Q: The target is the Rop/rom protein: MNRNPPYTEASVTKQEKTALNMARFIRSQTLTLLEKLNELDADEQADICESLHDHADELYRSCLARFGDDGENL

The starting minibinder is: MSKIEKALANLARLEVIYWSRKVSEARKKIPLSKKDAEKILDSNLEGHKADARRHLRDEGVTEKKIDEYEKVITKEAKKNMAKFLASLN

Backbone model:
Amino acid sequence: MNRNPPYTEASVTKQEKTALNMARFIRSQTLTLLEKLNELDADEQADICESLHDHADELYRSCLARFGDDGENL
Amino acid sequence: MSKIEKALANLARLEVIYWSRKVSEARKKIPLSKKDAEKILDSNLEGHKADARRHLRDEGVTEKKIDEYEKVITKEAKKNMAKFLASLN
């Protein structure tokens, strides 16, 4: 007997959208930080930040592939 | 330009700089023509535009305004892409 349905599809989709938006924000912020570090001539820190942005980009694209749900995923 | 438009243009510029660095690094390892470089940058720009439109839509921005913002993004991106491509041999 199903007294409490499991997570609704809308609730799961909302949490998935939240994660996707968080990943997008993180990706964007690492790019902005990279610009700031380059302005400061902080070469060692900028190298680390570029690697961080590469991974944030990869994470975002992975999240988009898994959670992205638009009509253009044909 | 509005504050939002300036922020979108600045992000587009930063994205093109980042993509251009990746293209430059790749050209050191493999033969990539100027035409191939342009195709890579165009592909990345299309992805960025789609992502920006999705984000703006999620923020409740109207489609008319999103279309205007996409034009700002495209103009700034194309300007910076042209500068990069002109610098290639």

A: Every structure and change in binding described here is predicted, not measured.

Q: Y18F/D51V replaces binder Tyr18, which touches target Leu31 and His53 and hydrogen-bonds to Asp54, and binder Asp51, which salt-bridges target Arg24 and hydrogen-bonds to Tyr60. Before I order it, does it hurt predicted binding?

A: Yes, severely, and no reliable complex emerges. Both mutations remove polar bonding groups, so either could be responsible.

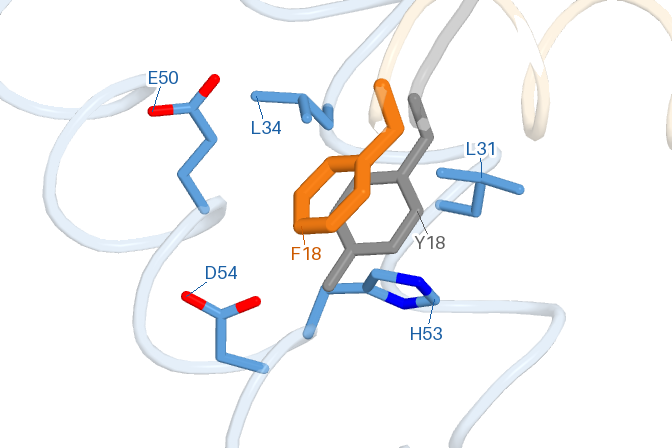
Y18F near target Leu31, His53 and Asp54, with the old side chain gray, the new one orange and target residues blue. These views use one predicted model apiece and draw its polar contacts as dashes; the discussion ignores those that don't recur across predictions.

Q: Y18Q/R54I changes that tyrosine and binder Arg54, which hydrogen-bonds to target Asn21 near the similarly positive Arg24. Better, worse or tie?

A: Far worse in the prediction, with no dependable placement. Losing the aromatic ring may matter, but its effect is not isolated.

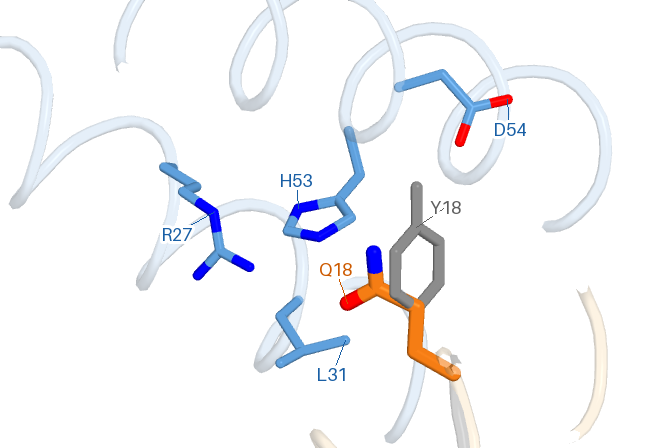
Y18Q, overlaid on the earlier pose, near target Leu31, His53 and Asp54.

Q: Is binding enhanced by D51Y alone, at the binder position contacting target Arg24 and Tyr60?

A: No, predicted binding is greatly diminished, and the pose is uncertain. A bulky, neutral ring probably substitutes poorly for a small acid paired with arginine.

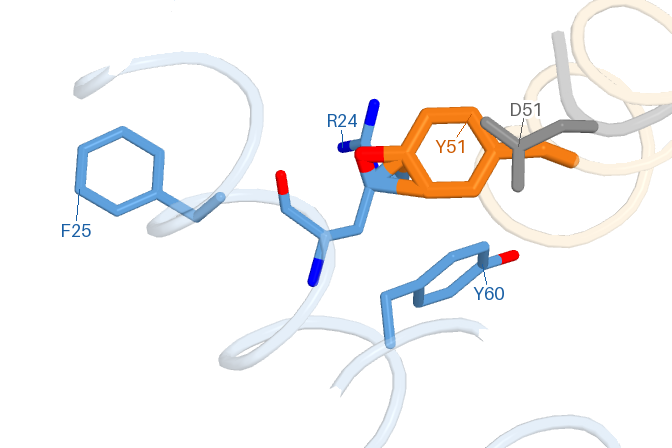
D51Y beside target Arg24, Phe25 and Tyr60.

Q: Binder Leu14 rests against target Leu31 and Glu35. Does L14K hurt?

A: Yes, modelled binding suffers badly. Lysine might seem suited to the nearby glutamate, but without a trustworthy pose, contacts cannot explain the loss.

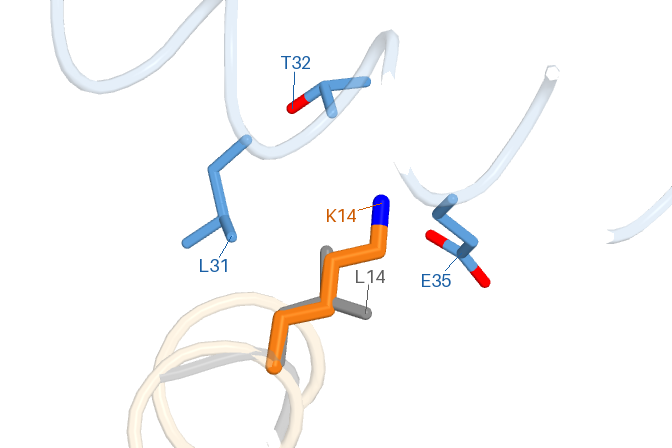
L14K, overlaid on the earlier pose, near target Leu31, Thr32 and Glu35.

Q: L11Y/D51I/A52Y changes binder Asp51 again, plus Leu11, which grazes target Ser28 and Leu31, and binder Ala52, which grazes target Arg24. How would you tag this candidate?

A: Worse, as computed. Binder Tyr11 hydrogen-bonds to target Thr32, binder Ile51 lies against target Arg27 and Tyr60, and binder Tyr52 finds no lasting partner. The lost salt bridge may outweigh these additions.

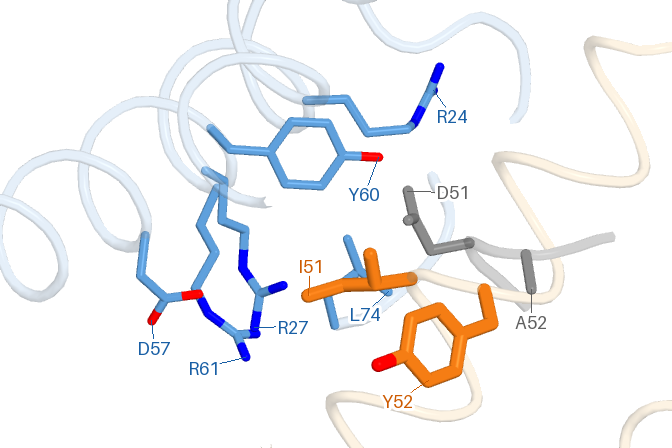
D51I/A52Y near target Arg24, Arg27 and Tyr60.

Q: L14F/K22T/D51E alters binder Leu14 and Asp51 along with Lys22, which salt-bridges target Glu50 and Asp54. Is binding enhanced?

A: No, it is predicted to fall sharply, with no convincing docked arrangement. Three contact points change together, so the cause is unresolved.

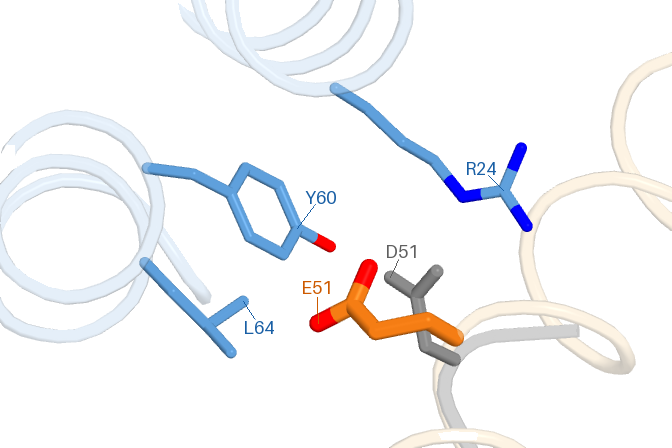
D51E, overlaid on the earlier pose, near target Arg24, Tyr60 and Leu64.

Q: Binder Arg21 forms a salt bridge with target Glu50. Before R21N goes on the order sheet, does it hurt?

A: Yes, expected binding suffers greatly, and the binder cannot be placed reliably. Short, neutral asparagine presumably gives up the attraction to this acidic patch.

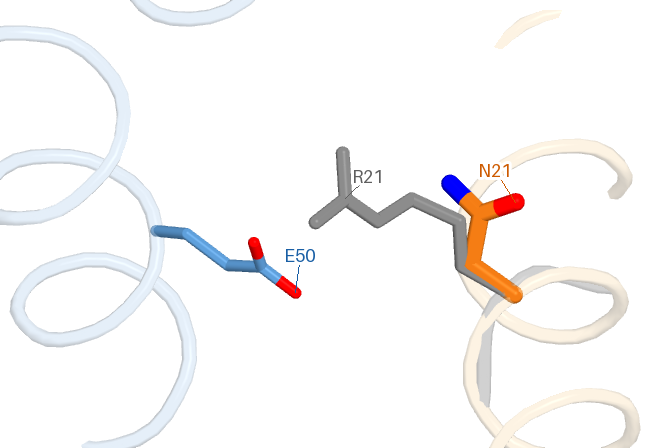
R21N, overlaid on the earlier pose, near target Glu50.

Q: N10S/E25D/D51P changes binder Asn10, which brushes target Glu35, binder Glu25, close to target Glu50, and binder Asp51. Better, worse or tie?

A: Far worse by prediction, without a credible pose. Proline removes the salt bridge and may distort the binder's second helix, though the other mutations could contribute.

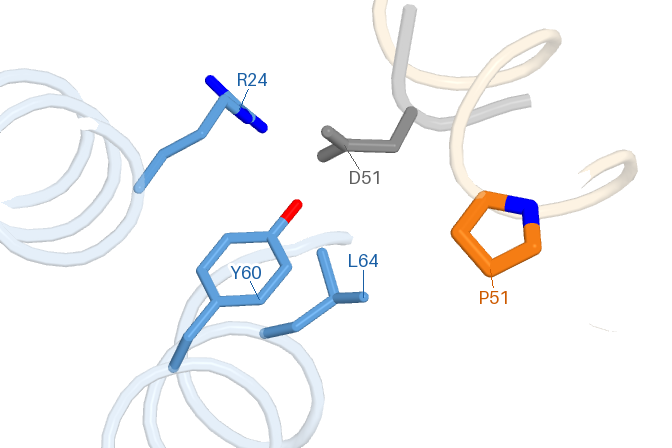
D51P near target Arg24, Tyr60 and Leu64.

Q: L14R/Y18S replaces two binder residues that both lean on target Leu31. Does it enhance binding?

A: No, computed binding is much diminished and the geometry is unclear. Serine plausibly leaves a gap where the ring sat, but this candidate cannot judge either mutation separately. The start remains the running best.

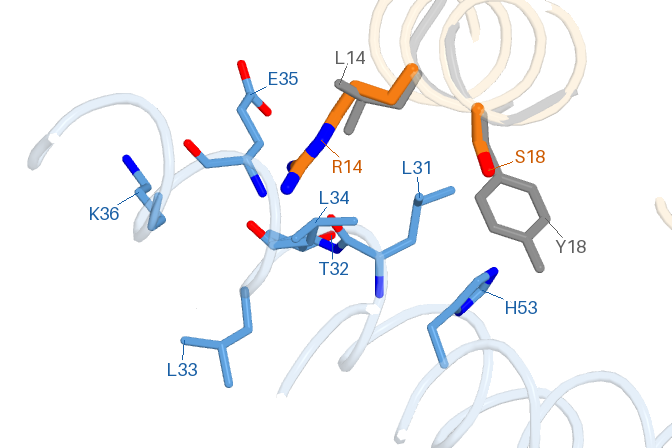
L14R/Y18S, overlaid on the earlier pose, near target Leu31, Glu35 and His53.

Q: E25K reverses the charge of binder Glu25, near the negative target Glu50. Does binding suffer?

A: No, it is predicted to help greatly. Binder Lys25 forms salt bridges with target Asp47 and Glu50, apparently turning repulsion into attraction. This candidate becomes the running best.

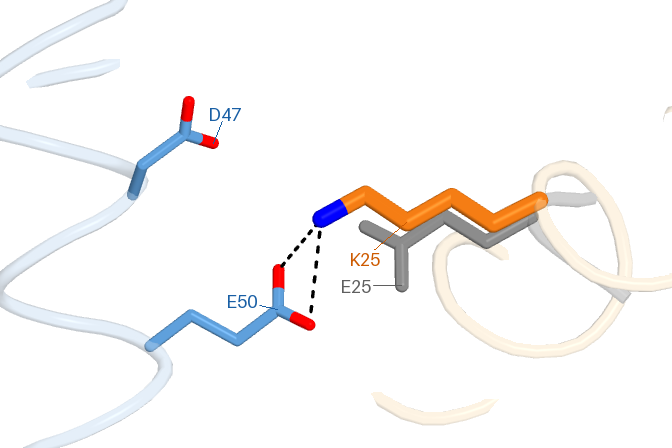
E25K near target Asp47 and Glu50, with the old binder overlaid on the new pose.

Q: L11F/K25E/R54S reverts that lysine and changes the binder's lightly engaged Leu11 and its Arg54, now hydrogen-bonded to target Tyr60 and touching Leu64. What is your tag?

A: Far worse than the running best in the prediction, with no settled pose. Restored repulsion probably contributes, though the other mutations may too.

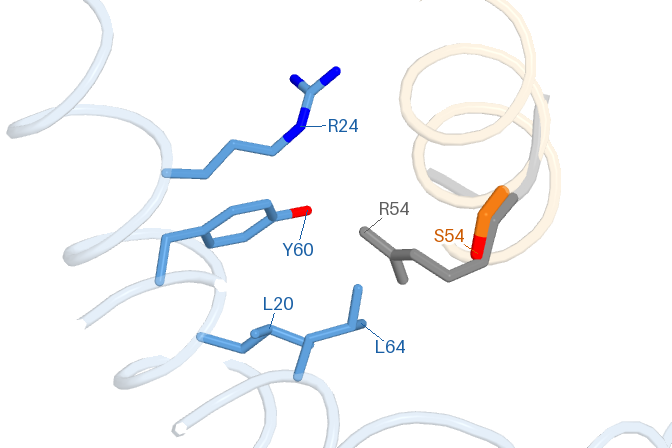
R54S, overlaid on the earlier pose, near target Arg24, Tyr60 and Leu64.

Q: Binder Tyr18 still contacts target Leu31, His53 and Asp54. Is binding enhanced by Y18R?

A: No, modelled binding drops steeply. Binder Arg18 touches target Leu31 and Leu34 and hydrogen-bonds to His53, but the Asp54 bond is gone. Binder Asp51 also trades target Tyr60 for a salt bridge with Arg61. The site seems to prefer a ring carrying a hydroxyl.

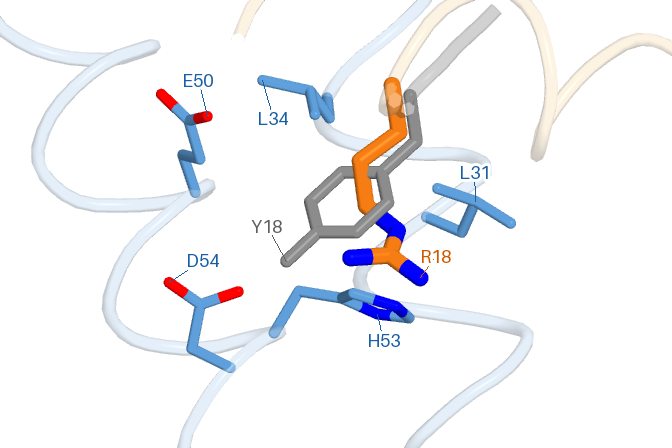
Y18R among target Leu31, Leu34, His53 and Asp54.

Q: In E15Y/A52N/D58W, the outgoing binder Glu15 salt-bridges target Arg27 and touches Leu31. Binder Ala52 skims target Arg24, and binder Asp58 pairs with target Lys17 near Asp69. Would this candidate hurt binding?

A: Yes, predicted binding suffers. Binder Trp58 meets target Lys17, Leu20 and Gly68 and hydrogen-bonds to the Phe67 backbone, while binder Tyr15 and Asn52 make only glancing contact. Losing two salt bridges may outweigh the gains, which include one between binder Arg21 and target Asp43.

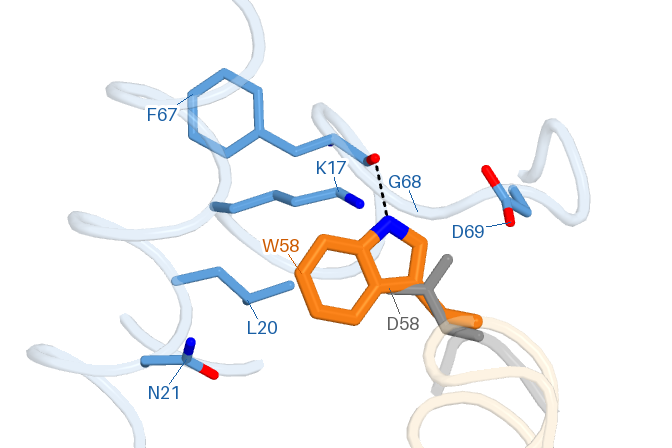
D58W near target Lys17, Leu20, Phe67 and Gly68, with the old binder overlaid on the new pose.

Q: In the running best, binder Arg21 only brushes target Leu34 and Asn38. Is R21K better, worse or a tie?

A: Worse, as modelled. Binder Lys21 salt-bridges target Glu50, but binder Lys25 loses its bridge to target Asp47. Charge alone seems insufficient here, and arginine's reach may matter.

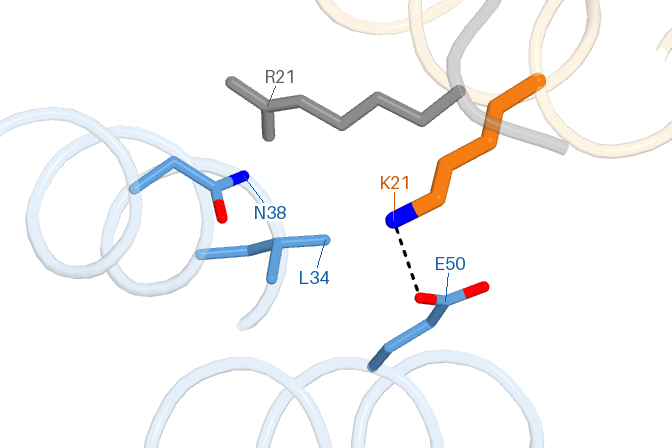
R21K near target Leu34, Asn38 and Glu50.

Q: A7E/D58E changes binder Ala7, which has no stable target contact, and binder Asp58, the partner of target Lys17. Is binding enhanced?

A: Yes, enhanced in the prediction, and both mutations join the running best. Binder Glu7 still lacks a partner, binder Glu58 leaves target Lys17 and sits near the negative Asp70, and binder Ile17 gains contact with target Glu35. These contacts do not readily explain the improvement.

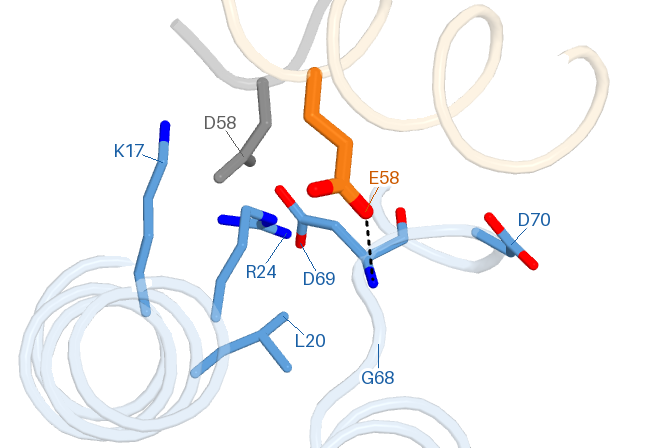
D58E near target Lys17, Asp69 and Asp70.

Q: L14R/I17M/E58D changes binder Leu14, against target Leu31 and Glu35, binder Ile17, against that same glutamate, and binder Glu58, near target Asp70. Before I order it, does it hurt?

A: No, it helps predicted binding and becomes the running best. Binder Arg14 keeps leucine's contacts, hydrogen-bonds to target Thr32 and salt-bridges Glu35. Binder Met17 lies against target Leu34 and Glu35, binder Asp58 sits near target Asp69, and binder Asp51 regains its bridge to target Arg24. Arginine's branched tip may make bonds that lysine cannot, but no mutation can take sole credit.

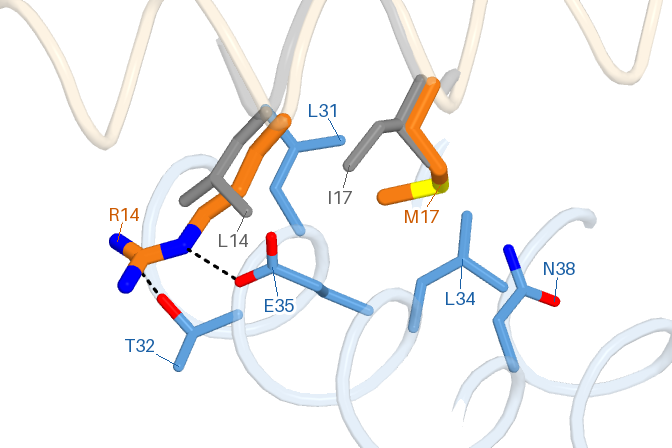
L14R/I17M near target Leu31, Thr32, Leu34 and Glu35.

Q: Which candidate is best overall?

A: That last one, which differs from the start by A7E/L14R/I17M/E25K. It is predicted to bind far better, with a confidently modelled interface: MSKIEKELANLARREVMYWSRKVSKARKKIPLSKKDAEKILDSNLEGHKADARRHLRDEGVTEKKIDEYEKVITKEAKKNMAKFLASLN

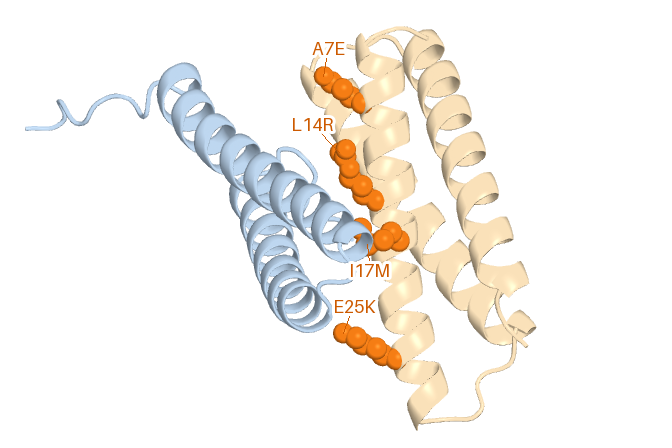
The final complex, with the target pale blue, the binder pale orange and side chains that differ from the start as orange spheres.

Q: What does this target want from a binder?

A: The predictions favor a first helix that presents positive side chains to the target's acids. Binder Arg13 and Arg14 pair with target Glu35, while binder Arg21, Lys22 and Lys25 cover target Asp47, Glu50 and Asp54. Lysine at binder position 25 is the only gain isolated by a single mutation. Between these charges, binder Met17 and Tyr18 cover the nonpolar patch at target Leu31 and Leu34, with the tyrosine also bonding to target Asp54. Binder Glu15 pairs with target Arg27.

On the second helix, they favor a small acid, binder Asp51, facing target Arg24 and Tyr60. Nearby, binder Arg54 contacts target Tyr60 and Leu64, and binder His55 rests against target Arg24.

In the binder, they argue against an acid at 25, lysine at 14, asparagine or even lysine at 21, and replacing Tyr18 or Asp51, although most substitutions of those two come bundled with other mutations.